Client: The target is a bacterial HNH endonuclease. What site does the minibinder cover?

Consultant: A surface of strands, helices and loops, with hydrophobic patches and several charged side chains. The structures and binding effects discussed here are computed predictions, not experimental results.

Client: The target sequence is MDERNFYDEREVTKNLTLMCPSCKQESSYPIRWKQRTKKSALPRGASEEDKKHFAVARSYMVRVDDLVACRKCRKRIEITGQSVVLSAGAAAPQGDVDPDTFFNR

The 80-residue starting binder is HRPISRRAFIRELEIAALEFYEFLEVYLGARGRSIKGAPKIVERLRDRYVDMLLREARREYGIDDRKLVRSVLVKFLAAQ

Structure prediction before any mutation:
Amino acid sequence: MDERNFYDEREVTKNLTLMCPSCKQESSYPIRWKQRTKKSALPRGASEEDKKHFAVARSYMVRVDDLVACRKCRKRIEITGQSVVLSAGAAAPQGDVDPDTFFNR
Amino acid sequence: HRPISRRAFIRELEIAALEFYEFLEVYLGARGRSIKGAPKIVERLRDRYVDMLLREARREYGIDDRKLVRSVLVKFLAAQ
């Protein structure tokens, strides 16, 4: 099962302050993220391997935007840093999973 | 092969790196170890996962760049 089936997805916007490397202007930019919230349960018919993979999954966000145009000079500003991060308050899973189960997906 | 931009491919690799991080926390935690406390185990499992991801990238996208795949996982784990 595709891991995207583990989550409900919505787009969220978070502001990020960036300095333009060309003109040195700092501004705040709305940056798009996809929030992927772990479902309460997998749909019926999920395999035992899918259930084990789902058990360790946690909610996360993925940043959609990689570039913005500077508000002043319109030159490109590259957004750096991690584009995939755990969501705040995501609980650590409990239990055990062996490597063969994880790698046999 | 499916088309994919470099940026989208790196994002998929970062998602895969998160999944691996989550697996490592569960697997090592059950054995009383941490990711930082078990560098040899982490390295061995990471290299196995890199090989798996590379086979998938070749099959799905026609991308054969082991250095990129490995570097994304290494950097992601170091940032946690």

The first candidate is Val26Tyr, in binder helix 1, where valine rests against the target's Val56, Pro93, Asp96 and Val97. What happens?

Consultant: Predicted affinity falls. The tyrosine cannot be placed reliably, so contacts offer no explanation. The starting sequence remains the working design.

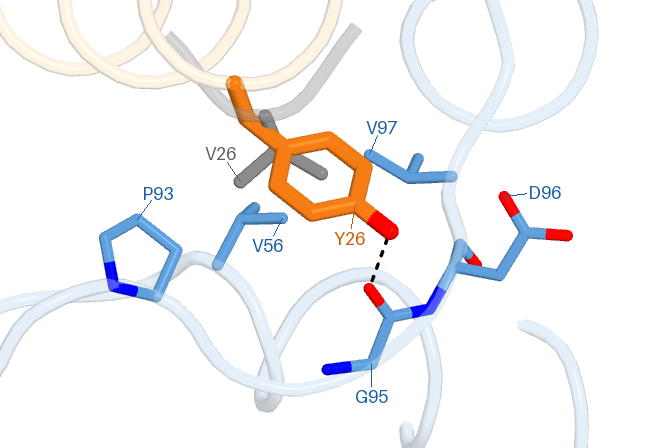
Val26Tyr near target Val56, Pro93 and Val97, with the old side chain gray, the new one orange and target residues blue. Dashes in these pictures mark polar contacts in a single prediction; the discussion ignores those that don't recur across predictions.

Client: What about Glu19Tyr? This helix 1 glutamate touches target Phe102, forms a salt bridge with Arg105 and lies against the like-charged Glu3.

Consultant: Predicted affinity holds steady. Tyrosine contacts target Glu3, Tyr7, Ala57 and Phe102 and hydrogen-bonds to Tyr7. New contacts and relief of repulsion may offset the lost salt bridge.

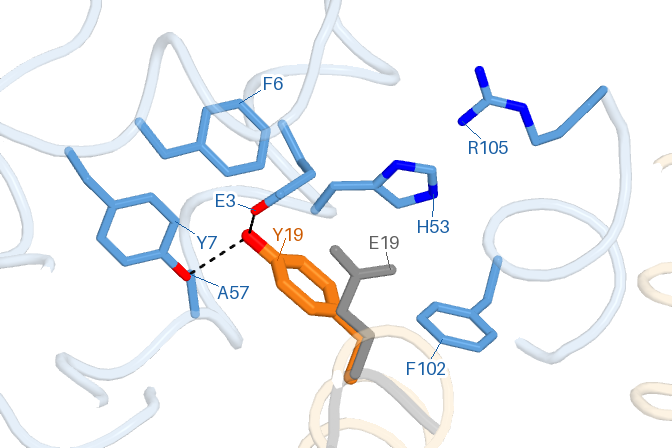
Glu19Tyr with target Glu3, Tyr7, Phe102 and Arg105.

Client: And Val26Met, replacing the valine beside target Val56, Pro93, Asp96 and Val97?

Consultant: There is little change in predicted affinity. Methionine keeps those contacts except Asp96, so a flexible hydrophobic chain seems an adequate stand-in.

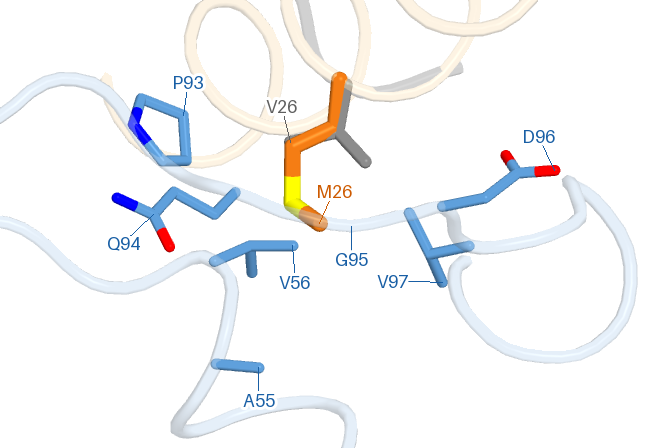
Val26Met among target Val56, Pro93, Asp96 and Val97.

Client: Glu22, in binder helix 1, touches target Ala57 and Arg58 and hydrogen-bonds to the Arg58 backbone. How does Glu22Tyr fare?

Consultant: Predicted affinity stays level. Tyrosine lies against target Arg58 and Leu86 and bonds to the Ser59 backbone, apparently an even trade. The working design is still the starting one.

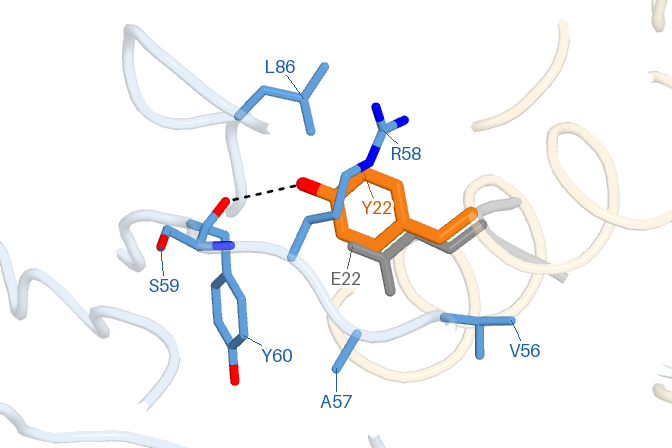
Glu22Tyr beside target Arg58, Ser59 and Leu86.

Client: Next door, binder Phe23 contacts target Val97, Asp98, Pro99 and Phe102. What does Phe23Ile do?

Consultant: Predicted affinity rises sharply, and this becomes the working design. Isoleucine touches only Pro99 and Phe102. Binder Glu19 gains a hydrogen bond to target His53 and escapes the repulsion from Glu3, although it and binder Phe20 lose contact with Phe102. Binder Glu14 and Tyr21 reach the target's Ser83 backbone and Leu86, respectively. A smaller hydrophobic side chain may let the whole helix seat better.

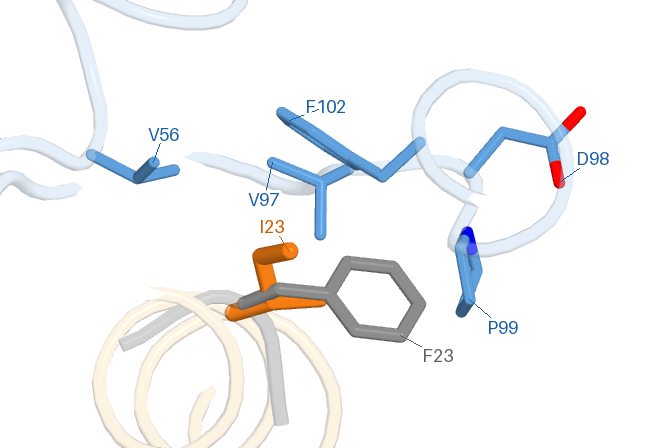
Phe23Ile facing target Val97, Pro99 and Phe102.

Client: One turn along, binder Tyr27 leans on target Pro99. What follows from Tyr27Gln?

Consultant: Predicted affinity falls, so tyrosine stays. Glutamine still meets Pro99, and binder Ile23 gains target Val97 and Phe103, but binder Val26 loses Asp96 and Val97, and binder Tyr21 loses Leu86. Aromatic rings stack well on proline, and a flexible amide probably gives poorer support.

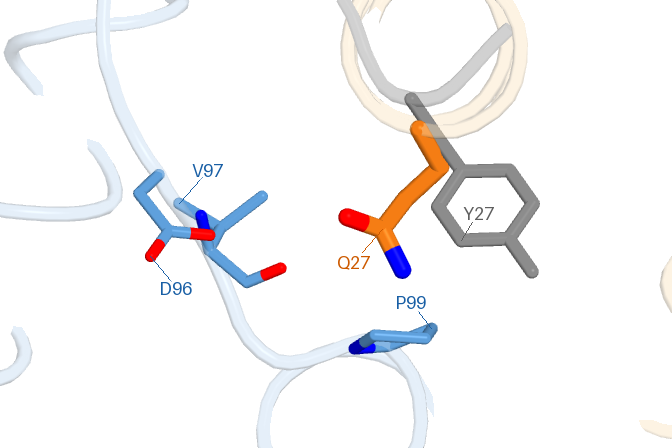
Tyr27Gln near target Asp96, Val97 and Pro99.

Client: Binder Glu22 now touches target Val56, Ala57 and Arg58, still bonding to the Arg58 backbone. What about Glu22Gly?

Consultant: Predicted affinity rises, and the substitution joins the working design. Glycine only grazes Val56, but binder Ile23 now reaches that residue, binder Glu19 regains target Phe102, and binder Arg7 pairs with target Glu78. Binder Leu18 and Phe76 lose target Val84 and Gln82, respectively. Since glutamate and tyrosine fare alike here, removing bulk may allow a closer fit, outweighing glycine's usual cost to a helix.

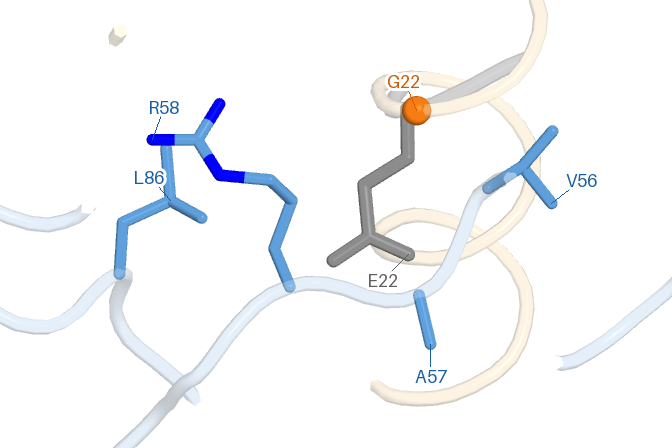
Glu22Gly opposite target Val56, Ala57 and Arg58.

Client: With that glycine in place, how does Ile23Phe compare? Isoleucine sits against target Val56, Pro99 and Phe102.

Consultant: Predicted affinity falls, and isoleucine is kept. The ring spreads over target Val97, Asp98, Pro99, Phe102 and Phe103. Despite some added packing elsewhere, binder Val26 loses target Val97, binder Arg55 loses its bond to the Phe103 backbone, and binder Glu56 its salt bridge to target Arg105. Both comparisons suggest that the ring wins local contacts at the expense of overall fit.

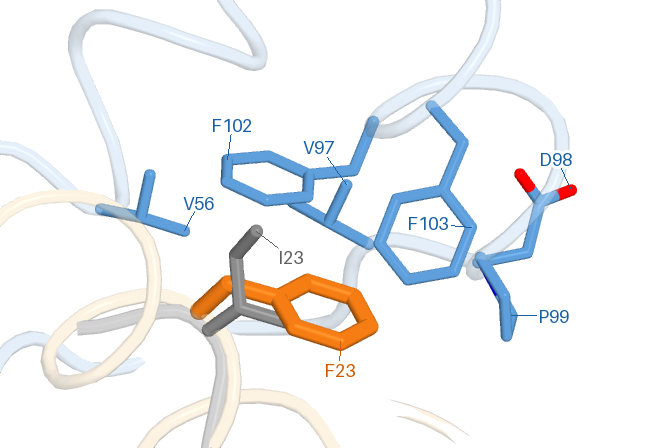
Ile23Phe with target Val56, Pro99, Phe102 and Phe103.

Client: Leu18, in binder helix 1, lies on the target's strand residues Tyr60 and Leu86. What is the effect of Leu18Val?

Consultant: Predicted affinity rises, so valine is carried forward. It keeps both contacts and adds target Arg58, with no contact changes elsewhere. The shorter side chain probably fits more easily against the strands.

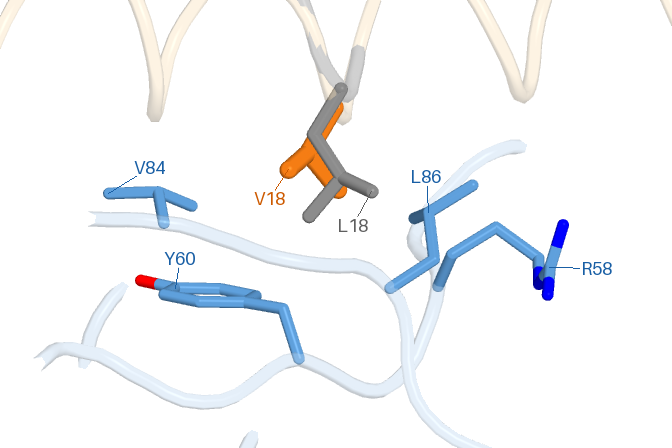
Leu18Val against target Arg58, Tyr60 and Leu86.

Client: And Val18Ala, trimming the valine that meets target Arg58, Tyr60 and Leu86?

Consultant: Predicted affinity is about the same, and valine stays. Alanine merely brushes Arg58 and Leu86, while binder Ile15 and Glu19 lose target Val84 and Phe102, respectively. Avoiding leucine's bulk may matter more than filling this space.

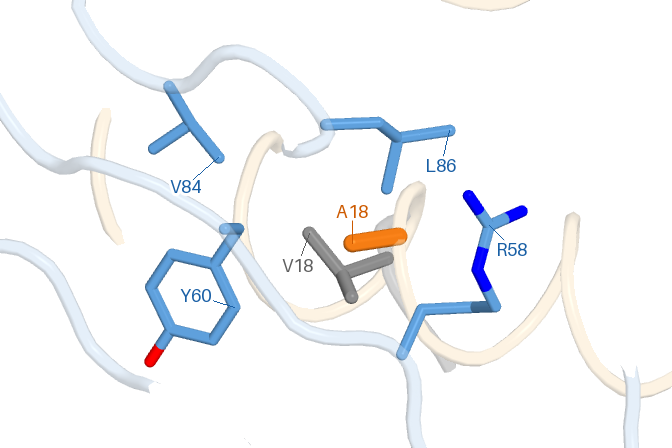
Val18Ala near target Arg58, Tyr60 and Leu86.

Client: In binder helix 2, Glu56 forms a salt bridge with target Arg105. What does Glu56Asp give?

Consultant: No real shift in predicted affinity. Aspartate keeps the bridge, presumably because the flexible arginine accommodates a shorter partner.

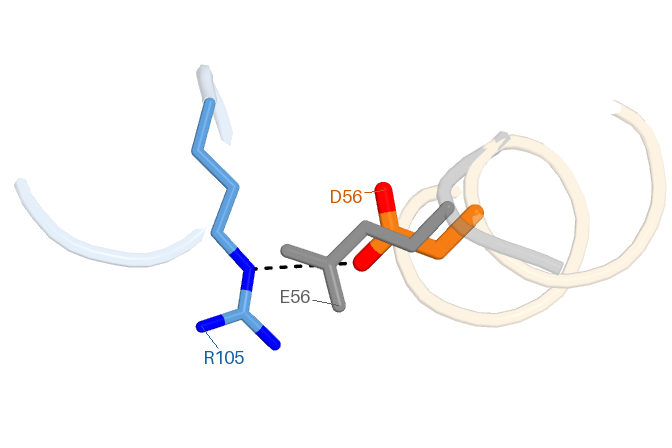
Glu56Asp beside target Arg105.

Client: Its neighbor Arg55 hydrogen-bonds to the target backbone at Phe103 and Arg105. How does the Arg55Ala candidate do?

Consultant: Predicted affinity hardly moves. Alanine makes no lasting target contact, while binder Val26 picks up target Val56. The arginine's bonds may be worth little more than bonds to water.

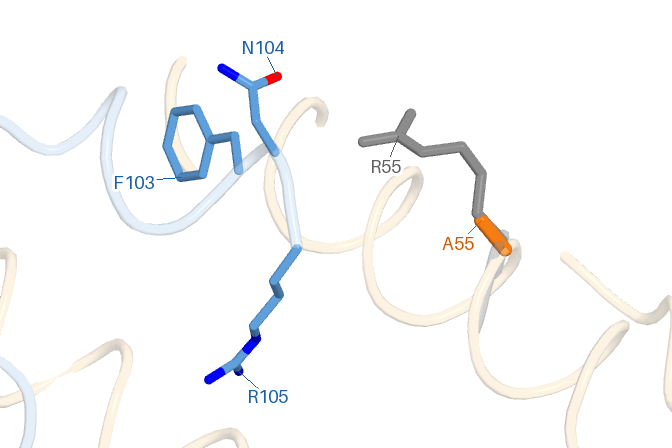
Arg55Ala near target Phe103, Asn104 and Arg105.

Client: Back in helix 1, binder Glu25 pairs with target Arg58. What about Glu25Tyr?

Consultant: It leaves predicted affinity much as it is. Tyrosine touches target Pro93, and binder Tyr21 settles against Arg58, so packing may compensate for the missing salt bridge.

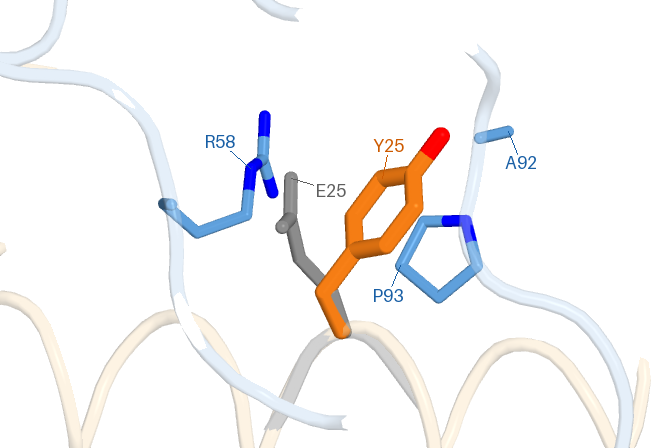
Glu25Tyr with target Arg58, Ala92 and Pro93.

Client: Met52, in binder helix 2, contacts target Phe103 and Arg105. What happens with Met52Ala?

Consultant: Predicted affinity is essentially unchanged. Alanine still touches Phe103, suggesting that methionine's extra reach to Arg105 adds little.

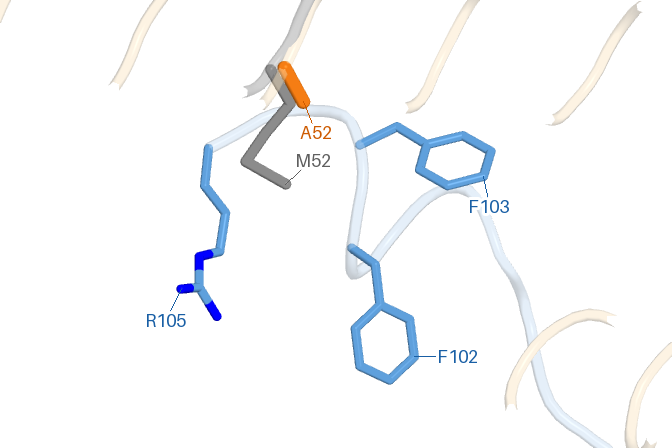
Met52Ala facing target Phe102, Phe103 and Arg105.

Client: Arg31, in binder helix 1, makes a salt bridge with target Asp96. And Arg31Thr?

Consultant: Predicted affinity remains similar. Threonine has no stable partner on the target, and binder Ala30 loses Asp96, while binder Val26 gains target Gly95. This charge pair on a target loop appears dispensable.

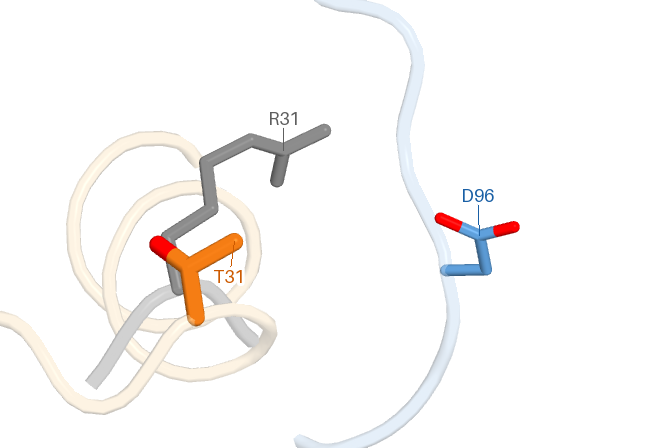
Arg31Thr near target Asp96.

Client: Arg48, in binder helix 2, pairs with target Asp100 and lies along Phe103. How does Arg48Met compare?

Consultant: The two are about equal in predicted affinity. Methionine gives up the salt bridge but keeps Phe103, so arginine's nonpolar stem may be the useful part.

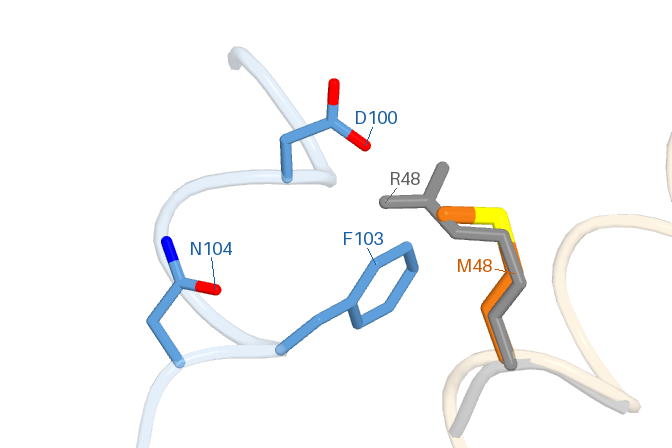
Arg48Met beside target Asp100 and Phe103.

Client: What does Val26Tyr do in the current working design, where valine touches target Pro93, Asp96 and Val97?

Consultant: Here predicted affinity holds steady, and valine stays. Tyrosine hydrogen-bonds to the target's Ala55 backbone and contacts its Ala55, Val56, Pro93, Gln94, Gly95 and Val97. Binder Lys75 loses a backbone hydrogen bond to target Gln82. The smaller residues now at binder positions 18, 22 and 23 may help accommodate a ring that the starting design tolerates poorly, though none can be singled out.

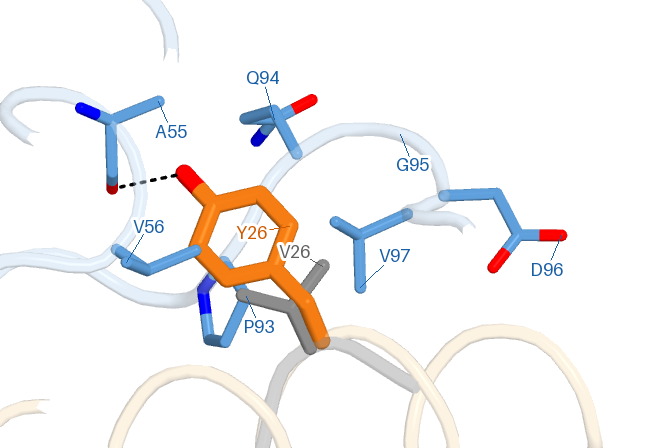
Val26Tyr among target Ala55, Val56, Pro93 and Val97.

Client: Which candidate ranks best overall?

Consultant: The one combining Leu18Val, Glu22Gly and Phe23Ile, with predicted affinity far above the start and a confidently modelled interface. Its sequence is HRPISRRAFIRELEIAAVEFYGILEVYLGARGRSIKGAPKIVERLRDRYVDMLLREARREYGIDDRKLVRSVLVKFLAAQ

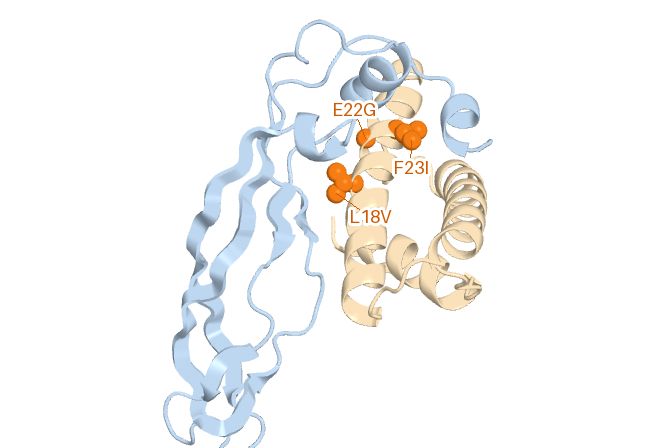
The final complex, with the target pale blue, the binder pale orange and the substitutions Leu18Val, Glu22Gly and Phe23Ile as orange spheres.

Client: So what does this target want from a binder?

Consultant: The predictions favor a helix 1 with a compact central face: valine or alanine at 18, toward target Arg58 and Leu86, glycine at 22, and isoleucine at 23, against target Val56, Pro99 and Phe102. They also favor tyrosine at 27, on target Pro99, while valine suffices at 26. Binder Arg7, Arg11, Glu14 and Ile15 extend the interface across the target's strands, and binder Leu45 and Tyr49 cover target Phe103, but no substitution tests them.

The salt bridges from binder positions 19, 25, 31 and 48 can each be exchanged or lost with little predicted effect, which need not hold for losing several together. The choices to avoid are leucine at 18, glutamate or tyrosine at 22, phenylalanine at 23 and glutamine at 27, and tyrosine at 26 is neutral at best. At the center of this site, the predictions favor modest side chains even where larger ones touch more of the target.